# Substitutions in a minibinder against thioredoxin

The target is a eukaryotic thioredoxin: MVHHVKDQGDLEAKLTEAGASLVVIDFFATWCGPCKIIAPKLEELSAEYPDVVFLKVDVDECEDIATDYNISAMPTFVFIKNKEKVESFSGASYDLLKEKVLKLK

The starting minibinder has 92 residues: MYPILKEIKAGDKVKVLAIPITKKEYEKAKKDPKALVAIVMEKLKDEDNVKVAYDELVKIEEEDKAINYYFKARSPKTGEELKIRLSLFDFQ

Modelled complex:
């Protein structure tokens, strides 16, 4: 299941709770067509890899978080381990998303 | 709100992303395809997987709420030929 992040405190709590587990953050917007298309695939991936923490951030709801991560295009997927960003990419590509999850988990 | 939709076609593979821009950027991009490309390149300067080298503007297509710009392009890393569509939207 992909957790919808409410605010900065919620994000921080999730990152702390994840520990050494891989965290994948989907930065999206409700007006973003490619974001809507990949969203069901992200839910499927979260069920397939329950040891990975999947989060989503609406850039319009959480402008402060989007600014902190310098989000300029959507969807953008950010990969975090031990509270540090280890990788990111933009664009709705399920093949690339799954490749990165497998590599980094 | 003023999104640009960028579609990158590499043979059978397609990547699509949305780029939010300001009204000022929208007005510049609408007047000049070179400005449009410059804005997109600046927004994506740190996103290596979606950067392209634009070779030629092939076609402009106007729709009710969008202007579509079609380019021949290539991957700067591999030289692979790409087809790009930039869609400039005005969702006021």
């Amino acid at each position: 299941m992909v957790h919808h992040v409410k605010d900065q405190g919620d994000l921080e709590a999730k990152l702390t709770e994840a520990g050494a587990s891989l965290v994948v953050i989907d930065f999206f917007a409700t007006w973003c067509g490619p974001c809507k298309i990949i969203a069901p695939k992200l839910e499927e991936l979260s069920a397939e890899y329950p040891d990975v923490v999947f989060l989503k951030v609406d850039v319009d709801e959480c402008e402060d978080i989007a600014t902190d991560y310098n989000i300029s295009a959507m969807p953008t997927f950010v990969f975090i381990k031990n509270k540090e960003k280890v990788e990111s990419f933009s664009g709705a590509s399920y093949d690339l998303l799954k490749e990165k999850v497998l590599k980094l988990k | 709100m003023y999104p640009i939709l960028k579609e990158i076609k590499a043979g059978d593979k397609v990547k699509v992303l949305a780029i939010p821009i300001t009204k000022k950027e929208y007005e510049k991009a609408k007047k000049d395809p070179k400005a449009l490309v410059a804005i997109v390149m600046e927004k994506l300067k740190d996103e290596d997987n979606v950067k392209v080298a634009y070779d030629e503007l092939v076609k402009i297509e106007e729709e009710d709420k969008a202007i579509n710009y079609y380019f021949k392009a290539r991957s700067p890393k591999t030289g692979e030929e790409l087809k790009i569509r930039l869609s400039l939207f005005d969702f006021q």

The site on thioredoxin spans W31 to P34, the loop around S72, A73 and M74, and F89 to S93, with L96 nearby. The binder's second strand lies across it, with backbone hydrogen bonds from V16 to target A92 and from A18 to target M74. Binder M1, P3 and P20 gather around target W31, while the loop bearing E47 and N49 meets target F89 and S90.

All structures and outcomes here are computed predictions, and none is confirmed by experiment. Each step makes substitutions in the parent sequence, the best binder so far, and they carry forward only if the step comes out ahead.

1. What does K43L+E47T do? It comes out about level in the prediction. Position 43, in the second helix, bonds to target S72 through its backbone, which leucine also supplies. T47 still rests on target S90 but gives up the hydrogen bond, suggesting that this bond is dispensable.

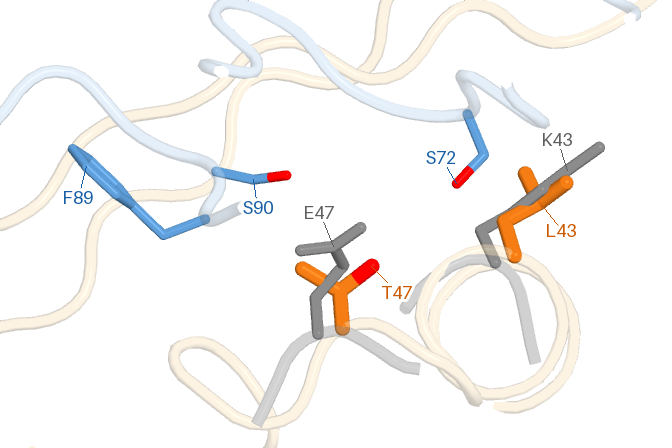
K43L+E47T is shown with target S72, F89 and S90, with old side chains gray, new ones orange and target residues blue. In every panel, a dashed line is a polar contact in that particular model; the text counts only contacts that most of the models share.

2. How does V16N+L17P fare in the second strand? It falls far behind, with no reliable placement on the target. In the parent sequence, V16 lies against target P34 and L17 only grazes the site. Proline lacks an amide hydrogen and may distort the strand, though asparagine could share the blame.

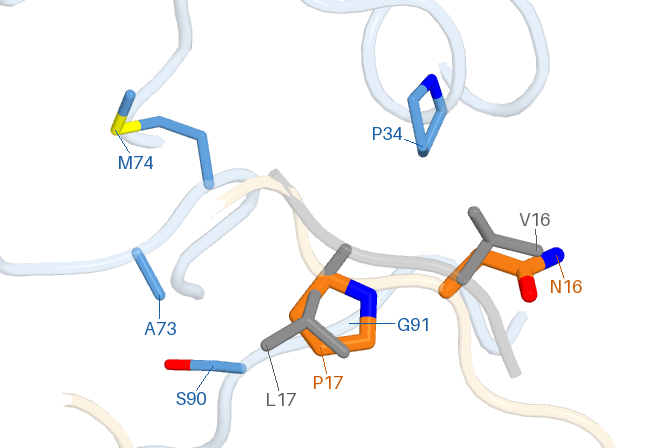
V16N+L17P appears with target P34, A73, M74, S90 and G91.

3. What about K15I+A18M, on the same strand? This comes out far ahead and becomes the parent sequence. Where lysine has no lasting contact, I15 packs against target G91 and S93. M18 extends alanine's contact with target C32 to W31 and P34. Added nonpolar packing probably helps, but this step cannot divide the credit.

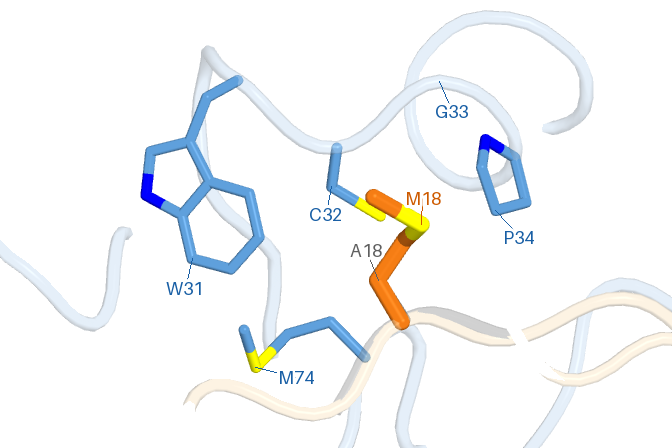
A18M is shown with target W31 to P34 and M74.

4. Where does M18A+I19F+L44Y+N49L land? It lands far behind in the prediction. A18 loses methionine's packing, Y44 finds no stable partner, and L49 gives up asparagine's contact with target F89 and its bond to the S90 backbone. F19 gains target A73, apparently too little to compensate.

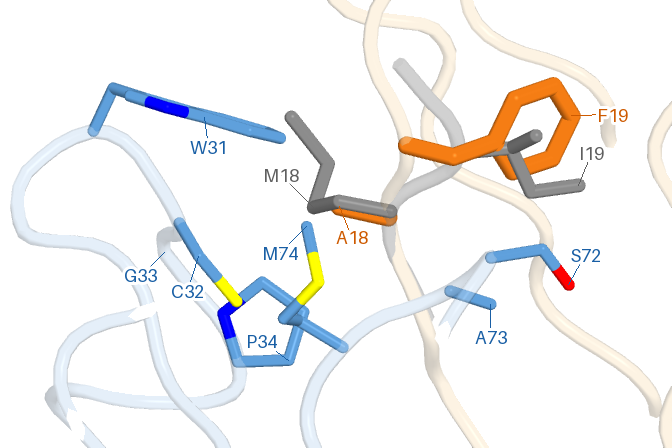
M18A+I19F appears with target W31 to P34 and S72 to M74.

5. What follows from I19N+N49V? The variant trails by a wide margin. N19 gains a hydrogen bond to the backbone of target S72, but K43 loses its own bond to that residue and P20 leaves target M74. V49 abandons target F89 and S90. Either substitution could be responsible.

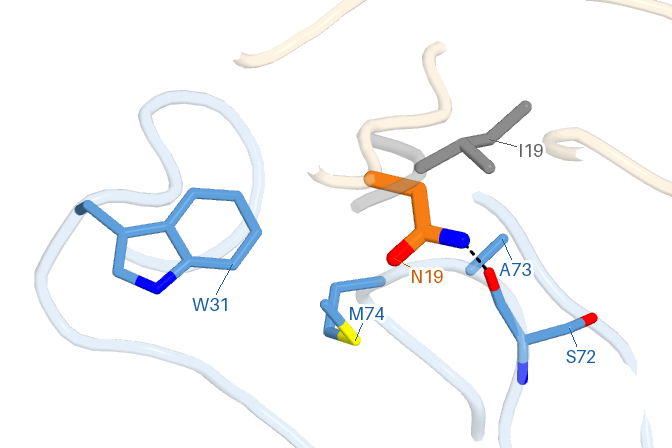
I19N is shown with target W31, S72, A73 and M74.

6. How does the second helix take K43D+L44V? The pair comes out far behind. D43 keeps the backbone bond to target S72 without lysine's packing, and V44, like leucine, only brushes the target. Binder E47 also lets go of target S90, so changing the helix may unsettle the following loop.

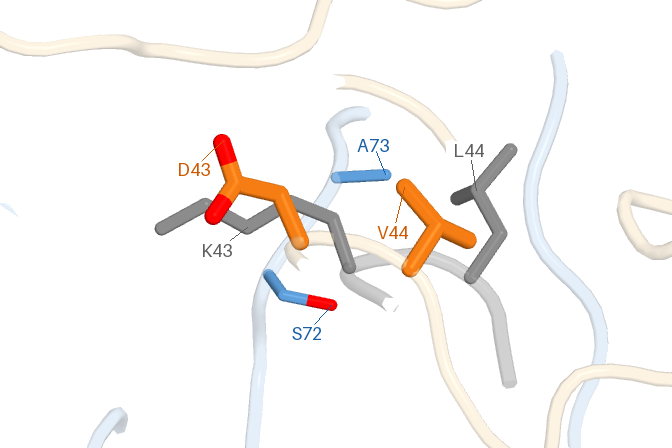
K43D+L44V appears with target S72 and A73.

7. What happens with L5E+N49T? It comes out ahead, and both substitutions carry forward. T49 trades the bond to target S90 for packing on L96 while keeping F89, plausibly helped by threonine's methyl group. E5, in the first strand, skims target P34 where leucine has no lasting contact, so it may contribute too.

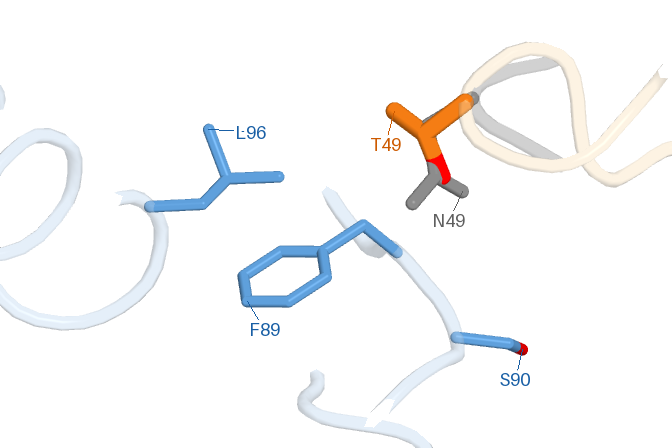
N49T is shown with target F89, S90 and L96.

8. How does I15V+K43R+L44D+V50I compare? The prediction puts it behind. V15 retains target G91 and S93, and R43 retains the bond to target S72, while positions 44 and 50 remain marginal. The clearest loss is indirect, as E47 again parts from target S90 when the helix changes.

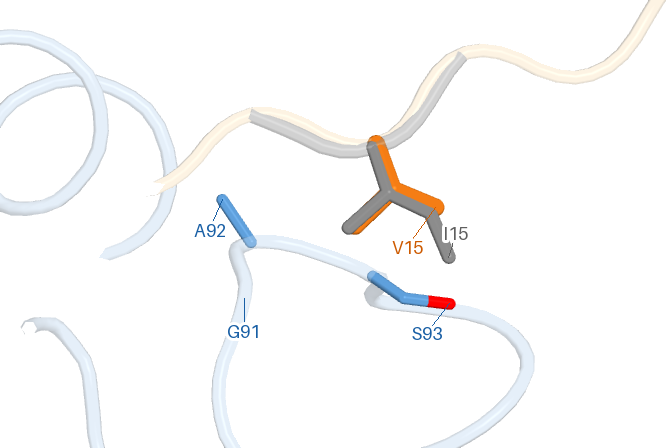
I15V appears with target G91, A92 and S93.

9. What comes of L17W+I19L+K43L+E47N? It drops far behind and yields no dependable pose, so new contacts cannot be read. K43L is tolerated in step 1, which directs suspicion elsewhere. Bulky tryptophan may not fit where L17 skims the target, but it is not tested alone.

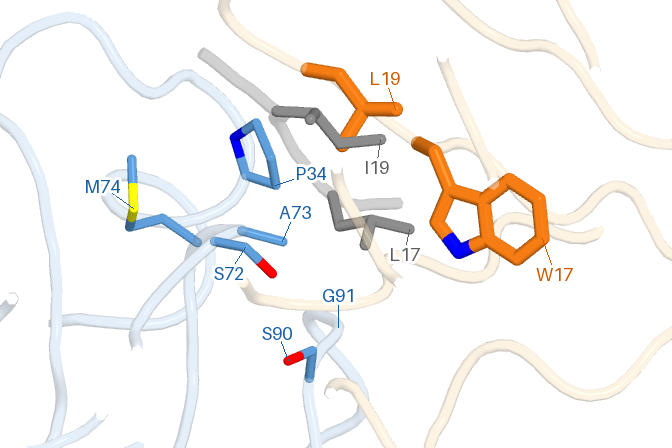
L17W+I19L is laid onto the earlier design's pose, with target P34, S72 to M74, S90 and G91.

10. And P3W+M18G+P20I+T49H? This also comes out far behind. W3 spreads from target W31 to C32 and M74, and H49 adds a bond to target S90. However, G18 has no side chain to pack, and I20 leaves target W31 while bonding to S72 in place of K43. Losing proline and adding glycine may loosen the strand.

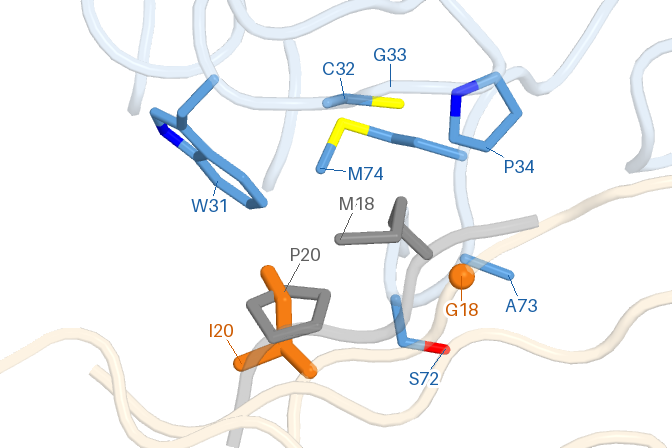
M18G+P20I is shown with target W31 to P34 and S72 to M74.

11. Which way does E5R+I15A move the prediction? It puts the design far behind. A15 no longer covers target G91 and S93, R5 loses a faint contact with target P34, and P3 slips off target W31. Alanine is probably too short at 15, although the charge reversal at 5 may also matter.

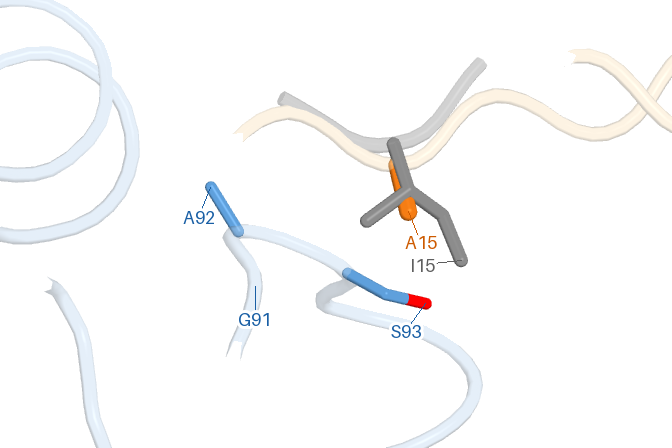
I15A appears with target G91, A92 and S93.

12. What do the serines of P20S+K43S bring? They leave the variant behind the parent sequence. S43 preserves the backbone bond to target S72, while S20 holds target W31 but loses M74. Proline's nonpolar ring seems better suited to these hydrophobic side chains.

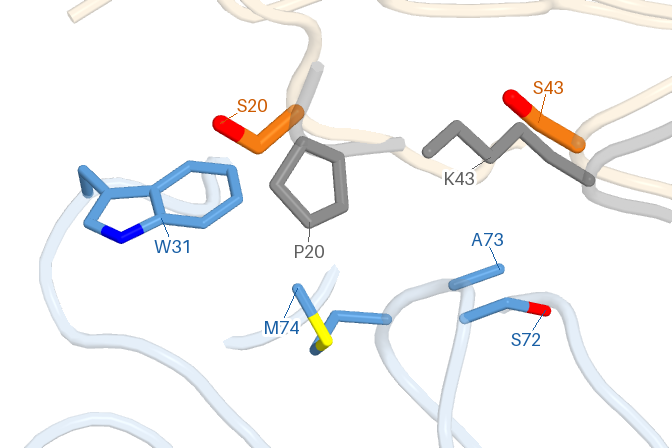
P20S+K43S is shown with target W31, S72, A73 and M74.

13. How does M18A+T49N+I84V+F91L turn out? It comes out ahead and becomes the parent sequence. A18 loses target W31 but keeps C32, P34 and the M74 bond. N49 exchanges target L96 for the S90 backbone bond. Binder positions 84 and 91 have no steady contact before or after. The contacts do not explain the gain, but methionine at 18 appears unnecessary here.

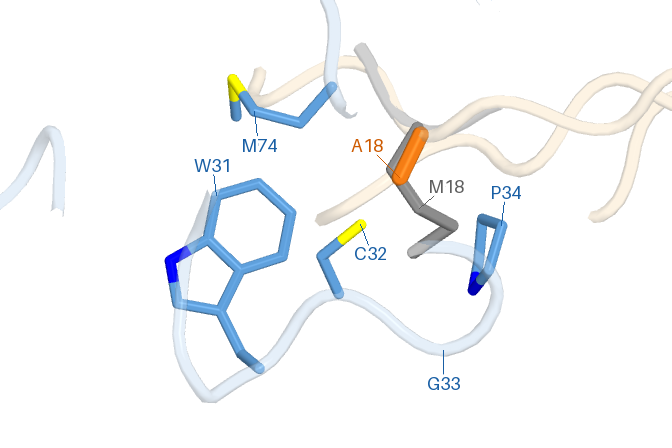
M18A appears with target W31 to P34 and M74.

14. What is the effect of V16A+M41K? The prediction is essentially unchanged, so the parent sequence stays. Like valine, A16 meets target P34 and bonds to A92, suggesting that the backbone matters more here than side chain size. Helix position 41 stays off the target.

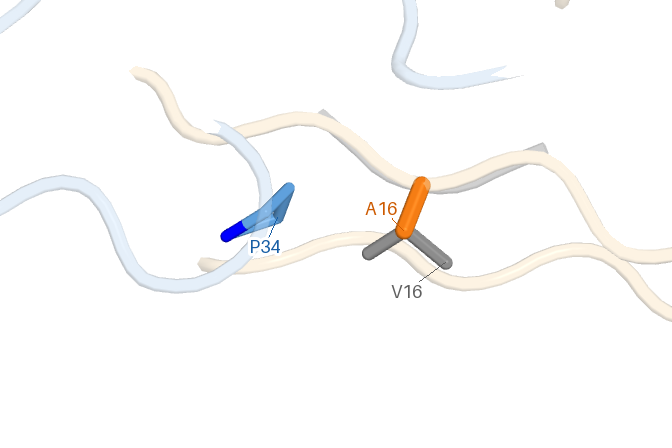
V16A is shown with target P34.

15. Where does P3M+E5L+V16I+K34I stand? It comes out behind. M3 keeps target W31, L5 and I16 keep target P34, and binder position 34, in the second helix, remains outside the interface. These nearly unchanged contacts offer no explanation.

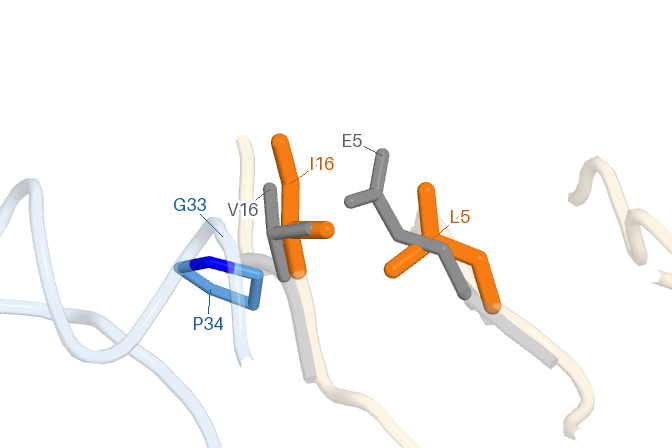
E5L+V16I appears with target G33 and P34.

16. What does V16R+A18M+P20D+L44M give? The variant falls behind in the prediction. R16, M18 and M44 reproduce their predecessors' contacts, but D20 loses target M74, as serine does in step 12. A charged group probably suits that nonpolar spot poorly, though the other substitutions may share the cost.

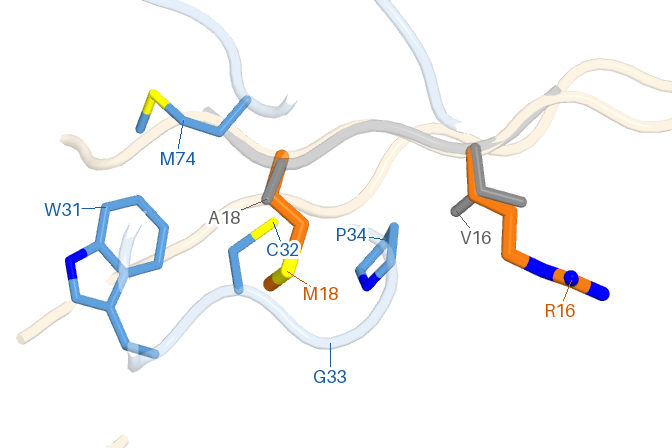
V16R+A18M is shown with target W31 to P34 and M74.

The best design comes from step 13. It carries L5E+K15I+I84V+F91L relative to the start and comes out far ahead of it, with a confidently predicted interface: MYPIEKEIKAGDKVIVLAIPITKKEYEKAKKDPKALVAIVMEKLKDEDNVKVAYDELVKIEEEDKAINYYFKARSPKTGEELKVRLSLFDLQ

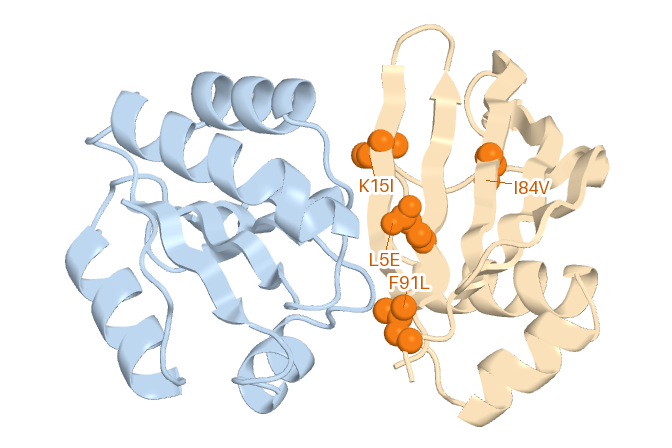
The final complex shows the target in pale blue, the binder in pale orange and side chains that differ from the start as orange spheres.

What, then, does this thioredoxin want from a binder? The predictions favor a strand whose backbone bonds to target A92 and M74 from positions 16 and 18, where small side chains suffice. They favor a branched nonpolar residue, isoleucine, at 15 over target G91 and S93. Proline suits position 20 against target W31 and M74, with binder M1 and P3 also covering W31. In the binder's loop, they favor keeping 47 against target S90, with asparagine or threonine at 49 beside target F89.

Because the substitutions come in groups, the warnings are inferences. The predictions disfavor proline or tryptophan at 17, alanine at 15, glycine at 18, serine or aspartate at 20, and leucine or valine at 49. Every step that replaces binder I19 or L44 also comes out behind, so even residues that only graze the target deserve care.